The target is bacterial ribosome-binding factor A, with the sequence: MESKRQQKFARVIQKDLGEYFQREANHLIPNSMITVTKVRATPDLGMVRVFLSFFNVPNTAEAIKSIKARASEIRYLLGKKIKDQVKSVPQLEFFVDDTNEYVDKMDKLFGEINNKDQE

The starting minibinder has the sequence: GKPVEDMTEEDLAEDERQYQRYLDRLEAKGTKKFLDQILSQHPGMDPALRAEIEATFNERIADLLAAAQ

Modelled complex:
Amino acid sequence: MESKRQQKFARVIQKDLGEYFQREANHLIPNSMITVTKVRATPDLGMVRVFLSFFNVPNTAEAIKSIKARASEIRYLLGKKIKDQVKSVPQLEFFVDDTNEYVDKMDKLFGEINNKDQE
Amino acid sequence: GKPVEDMTEEDLAEDERQYQRYLDRLEAKGTKKFLDQILSQHPGMDPALRAEIEATFNERIADLLAAAQ
């Protein structure tokens, strides 16, 4: 169970990272959208687990890999934005959030498109 | 924004509501982009299937934008 301090810290991180990915998704993965659906901070606030949902990407495993490869750059840019709100800038670890029900519905509909197109 | 130690419970609740609105708007935008790509990639699509896809996506987009207000 996260403390209120962890929840407030995670909210700040989630908001600013969400804005970053909204702005940078097309640069990172053309024609994609990336959302930050959840952030979980450690009790000492030294690290955050950032959960990302990908929309319109060719390969989710490669997408998360490319984000992880940029983690230090993303942390640096985040730090510049949040330096006045936090005592220290956390390390970032990125994970795929695959619990979005709407994404599953889109995948099923896309499968129906392919099946009907072949008929 | 305000230092984390100065955030109240009301600040947290308001930020959660604003962030949910932001997520809904972002998903609506992504859904629109995805619809446009599907239609452009399948120009010979069966007209009845195309209409069903357009209706489904546009309904979702409208719901998301309504929720984001």

All structures and outcomes described here are computational predictions, assessed at the binding interface, rather than measurements.

The first candidate combines p.Glu5Ser and p.Lys29Ile in the binder and is computed to be neutral. It removes a negative charge from the N-terminal loop and a positive one from the first helix. Neither version is placed reliably on the target, so contacts cannot be compared, and the starting design remains the parent sequence.

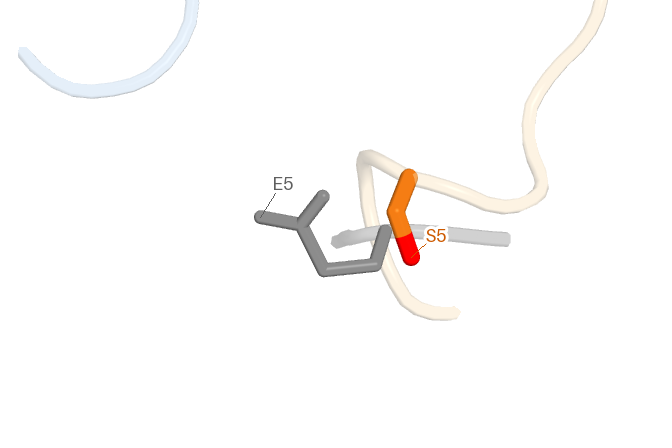
The p.Glu5Ser site, with the old binder overlaid on the new pose, shows the old side chain in gray and the new in orange; target residues, otherwise blue, are too distant to appear. Each close-up shows one of several predicted models, with close polar atoms joined by dashes; the text goes by what most predictions agree on, which may be fewer bonds.

With p.Leu26Thr, the modelled interface is essentially unchanged. A smaller, more polar side chain replaces a leucine in the first helix, but the binder's position stays uncertain and the replacement is dropped.

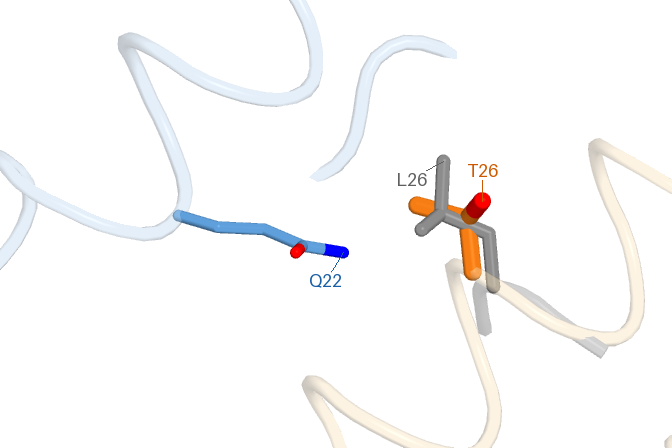
Binder p.Leu26Thr near target Gln22, with the old binder overlaid on the new pose.

Pairing p.Leu12Tyr with p.Arg60Glu is computed to be unfavorable. The first helix gains an aromatic ring and the second undergoes a charge reversal. Without a dependable pose for either sequence, contacts cannot explain the decline or assign it to one replacement.

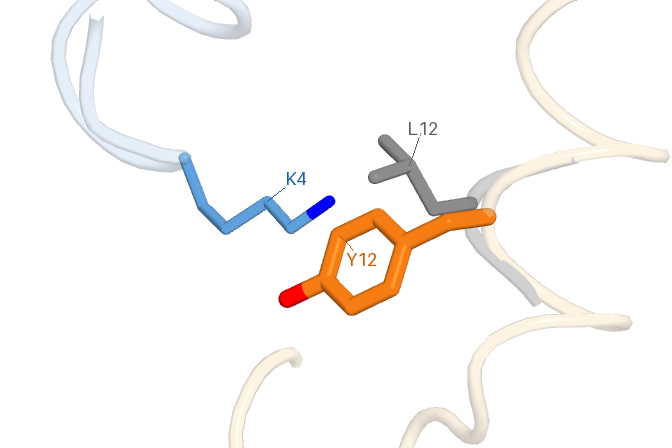
Binder p.Leu12Tyr near target Lys4, with the old binder overlaid on the new pose.

The candidate carrying p.Glu27Asp and p.Arg60Pro comes out level with the parent sequence. One replacement shortens an acidic side chain, and the other puts proline in the second helix. Proline generally disrupts helices, so a tie between two uncertain models is weak evidence that it is tolerated.

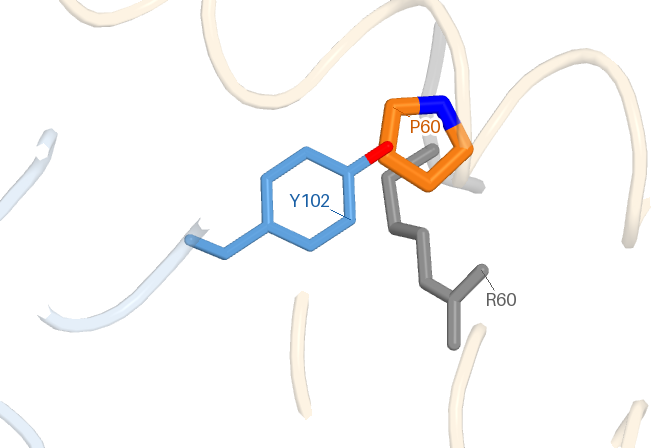
Binder p.Arg60Pro near target Tyr102, with the old binder overlaid on the new pose.

For p.Phe34Ile, the computed effect is negligible. This first-helix position trades its ring for a branched aliphatic group, and the binder still finds no well-defined placement.

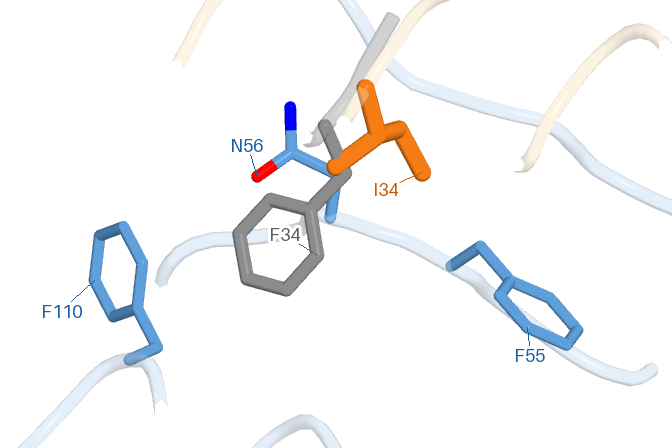
Binder p.Phe34Ile with target Phe55, Asn56 and Phe110.

The modelled interface neither improves nor deteriorates with p.Glu16Asp. The negative charge moves closer to the backbone of the first helix, but the complex remains too uncertain to interpret.

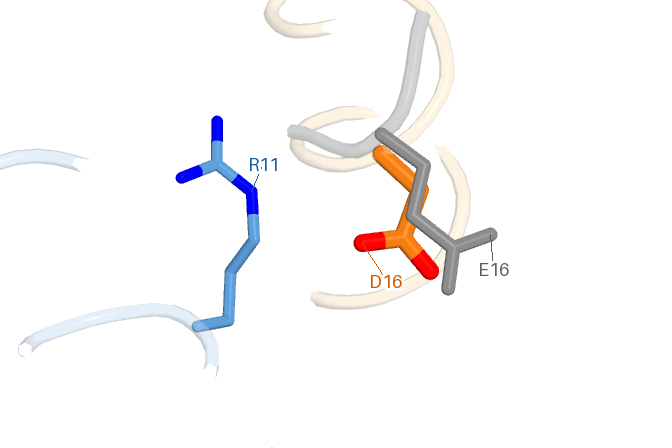
Binder p.Glu16Asp with target Arg11.

Introducing p.Leu49Asn makes little computed difference. An amide replaces a hydrophobic group in the second helix without settling the pose, and the parent sequence is still the starting design.

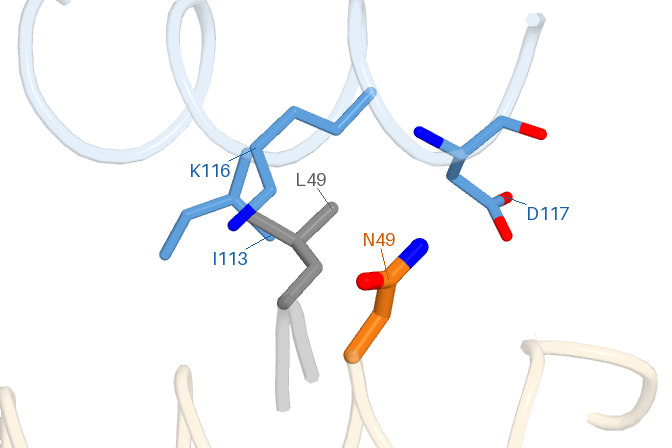
Binder p.Leu49Asn with target Ile113, Lys116 and Asp117.

The replacement p.Tyr19Leu is computed to be strongly favorable. The binder now adopts a credible pose, in which Leu19 of its first helix rests against target Arg11 and Lys15. Both target residues carry their charges on long aliphatic stems, which offer a nonpolar surface along the helix. Leucine may fit that surface where the larger tyrosine cannot, although the old contacts are unknown. Leu19 is carried forward in the new parent sequence.

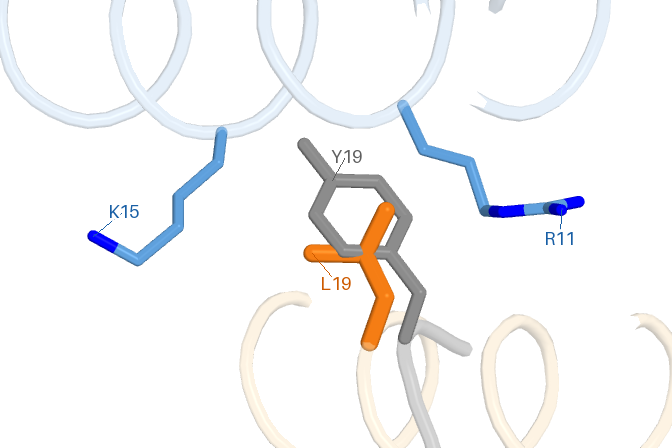
Binder p.Tyr19Leu with target Arg11 and Lys15, the old binder overlaid on the new pose.

Together, p.Thr8Trp and p.Leu26His leave the modelled interface about as good as before. Binder loop position 8 makes no consistent target contact as either threonine or tryptophan. Binder His26 loses the leucine's contact with target Gly18, but still lies against Glu19 and Gln22 and keeps a backbone hydrogen bond to the latter. Elsewhere, binder Pro3 reaches target Val86 and Lys87, and binder Val4 gains a backbone hydrogen bond to target Arg5. These additions bring no net benefit, and neither replacement is kept.

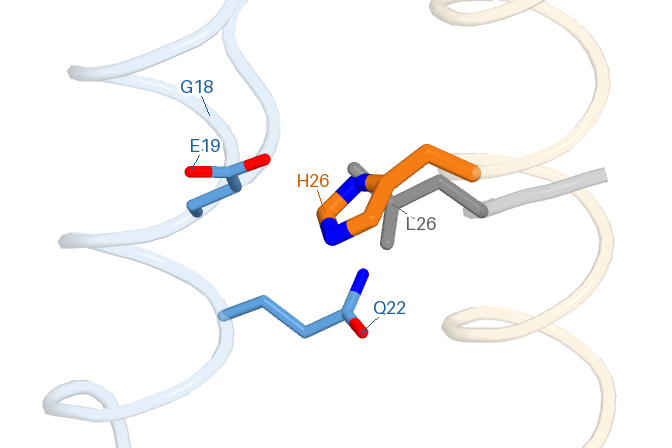
Binder p.Leu26His with target Gly18, Glu19 and Gln22.

A candidate with p.Val4Asp and p.Phe34Ile is computed to be neutral. In the binder's loop, Asp4 keeps the valine's contact with target Lys8 and adds a salt bridge to it. Binder Ile34 retains target Ser32 and Phe55 and picks up Asn31, but gives up Met33 and Asn56. A gain at one site may offset a loss at the other, or both may matter little, since exposed salt bridges compete with water. The parent sequence stands.

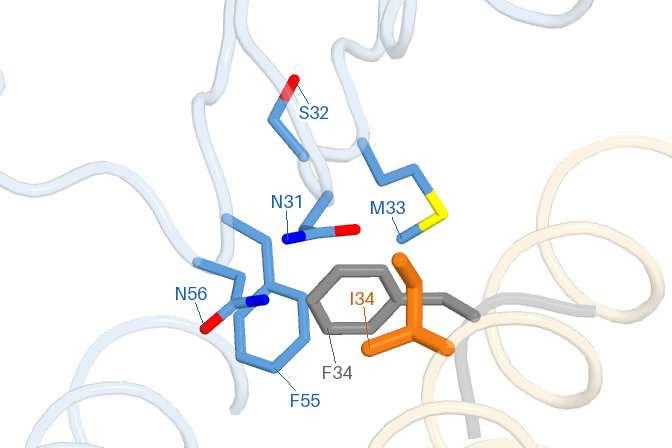
Binder p.Phe34Ile with target Asn31, Ser32, Met33, Phe55 and Asn56.

When p.Glu27Ser is combined with p.Gln41Ile, the modelled interface deteriorates sharply. In the parent sequence, these first-helix residues both meet the target: Glu27 lies against the target's strand residue Thr35, and Gln41 forms a hydrogen bond with its loop residue Asn31. The candidate can no longer be placed reliably. Serine has less reach than glutamate and the isoleucine side chain cannot form hydrogen bonds, so either change, or both, could be responsible.

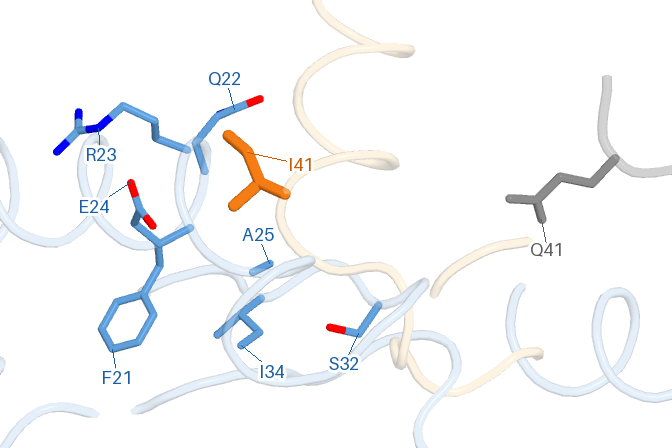
Binder p.Gln41Ile overlaid on the earlier pose, with target residues including Phe21, Gln22, Ser32 and Ile34.

The modelled interface improves with p.Phe34Met and p.His42Lys. Binder Met34 preserves the phenylalanine's contacts with target Met33, Phe55 and Asn56, and exchanges Ser32 for Phe110. Its flexible, unbranched chain may follow this hydrophobic patch better than phenylalanine or isoleucine does. In the binder's connecting loop, Lys42 stays against target Ile113 and forms a salt bridge with Asp117, where histidine makes a hydrogen bond. Binder Leu19 also gains target Gln14, and binder Leu12 gains a backbone hydrogen bond to target Arg11. The two contributions cannot be separated, and both replacements enter the parent sequence.

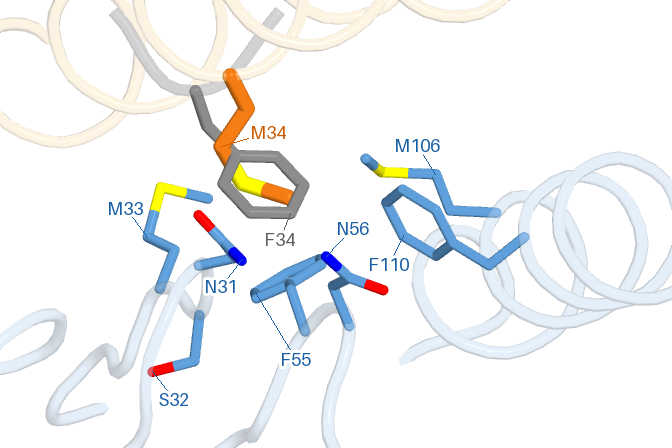
Binder p.Phe34Met with target residues including Met33, Phe55, Asn56 and Phe110.

On its own, p.Leu26Asp is computed to be highly unfavorable. Binder Leu26 sits against target Glu19 and Gln22, whereas with aspartate the whole pose becomes uncertain. Repulsion from Glu19 is a plausible cause, perhaps compounded by lost packing and aspartate's low helix propensity. This reading fits the earlier tolerance of histidine, which is larger and mostly uncharged. The threonine candidate says little, because its parent has no reliable pose to lose. Leu26 is retained.

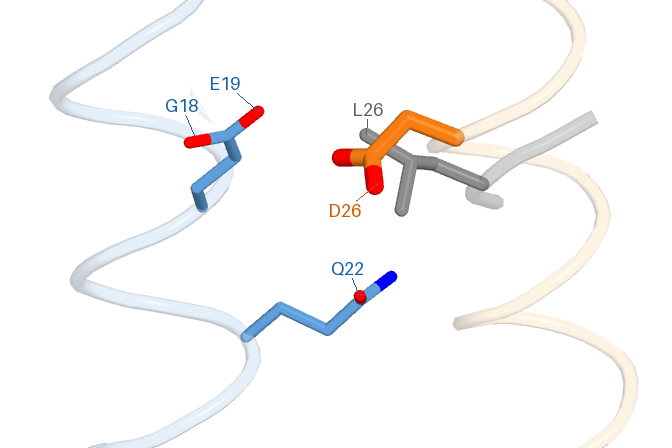
Binder p.Leu26Asp with target Gly18, Glu19 and Gln22.

The pair p.Thr31Phe and p.Ile38Ala is computed to be favorable. In the binder's first helix, Thr31 only grazes target Met33, while Phe31 engages Met33, Phe55, Val103 and Met106. An aromatic ring suits this nonpolar surface, which spans strand and helix residues. Binder Ala38, though smaller than isoleucine, still touches target Phe110.

Binder Glu27 and Phe57 also gain contacts with target Met33 and Phe55, respectively, and binder Glu52 is no longer close to the like charge of target Glu112. Against this, binder Glu5 loses a salt bridge to target Arg5, and binder Thr56 loses target Lys105. The added hydrophobic packing is an attractive explanation, but neither replacement is tested alone. Both are carried forward.

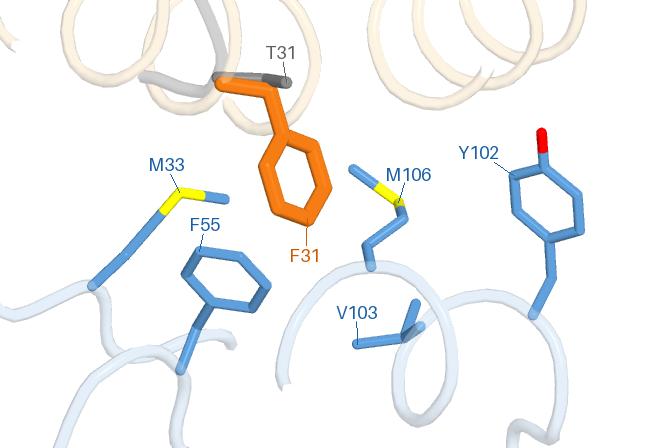
Binder p.Thr31Phe with target Met33, Phe55, Tyr102, Val103 and Met106.

With p.Tyr22Arg, the modelled interface deteriorates greatly. Tyr22, in the binder's first helix, lies across target Lys15 and Glu19 and forms a hydrogen bond with the glutamate. Arginine makes a salt bridge with Glu19 and a hydrogen bond with target Gln22, but loses Lys15. The pose also shifts, taking binder Val4 away from target Lys4 and Arg5 and toward Phe9 and Gln85. A neutral ring may suit the adjacent opposite charges better than a cation, which attracts one and repels the other. The parent sequence keeps its tyrosine.

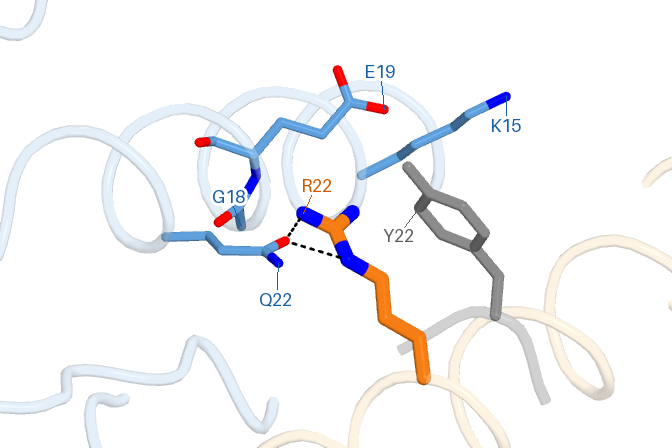
Binder p.Tyr22Arg with target Lys15, Gly18, Glu19 and Gln22.

Combining p.Leu12Arg with p.Glu27Ala is computed to be markedly unfavorable. Binder Leu12 contacts target Lys4 and makes a backbone hydrogen bond to target Arg11. Arginine loses that bond and, while still touching Lys4, brings a like charge beside it. Binder Ala27 scarcely reaches target Met33, against which the glutamate rests. Elsewhere, binder Val4 loses target Lys4 and Arg5, binder Phe31 loses target Val103, and binder Glu52 again approaches target Glu112, although binder Thr56 gains target Met106. Both repulsion and reduced packing may contribute, and neither replacement is adopted.

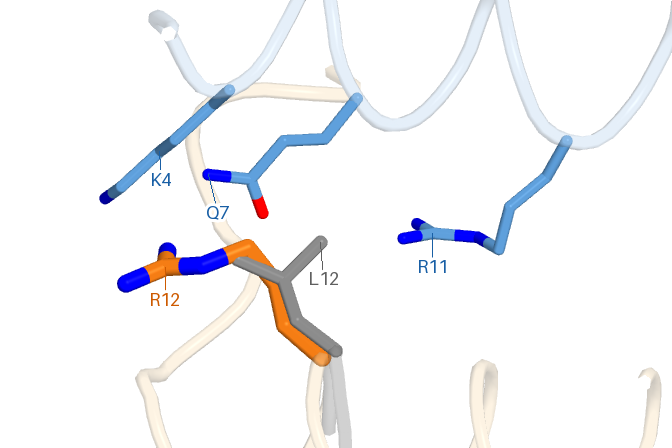
Binder p.Leu12Arg with target Lys4, Gln7 and Arg11.

The best design overall carries p.Tyr19Leu, p.Thr31Phe, p.Phe34Met, p.Ile38Ala and p.His42Lys. Its interface is predicted with confidence and is computed to be far more favorable than that of the starting design.

Its sequence is: GKPVEDMTEEDLAEDERQLQRYLDRLEAKGFKKMLDQALSQKPGMDPALRAEIEATFNERIADLLAAAQ

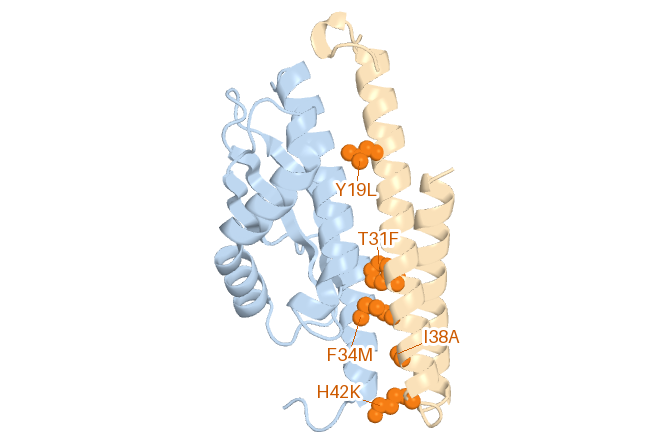
The final complex, with the target in pale blue, the binder in pale orange and side chains that differ from the start as orange spheres.

Against this target, the predictions favor a binder that covers two chemically different surfaces. Along the charged helix from target Lys4 to Gln22, they favor uncharged side chains that lie against the long polar residues: leucine at binder position 19, the clearest single gain, tyrosine at 22, and leucine at 26, where histidine also appears acceptable. Binder Val4 and Leu12 extend this packing, while acidic residues supply salt bridges, from Asp15 to target Lys8 and Arg11 and from Glu16 to target Arg11.

On the hydrophobic surface around target Met33, Phe55, Met106 and Phe110, the favored binder has an aromatic ring at position 31, flexible methionine at 34 and small alanine at 38, with lysine at 42 on the rim. Each of these preferences rests on paired replacements. In the final model, Lys42 touches target Ile113 and forms a hydrogen bond with Asn114, so its earlier salt bridge seems dispensable. The binder's second helix completes the cover, with Leu49, Ile53 and Phe57 against the stretch from target Met106 to Ile113, and Thr56, Glu59 and Arg60 around target Tyr102.

The predictions disfavor charges placed beside like charges, as with aspartate at binder position 26, arginine at 22 and possibly arginine at 12, even when a new salt bridge forms. They also suggest caution in cutting binder Glu27 down to serine or alanine, or in removing the hydrogen bond of binder Gln41, although those changes are seen only in combination with others.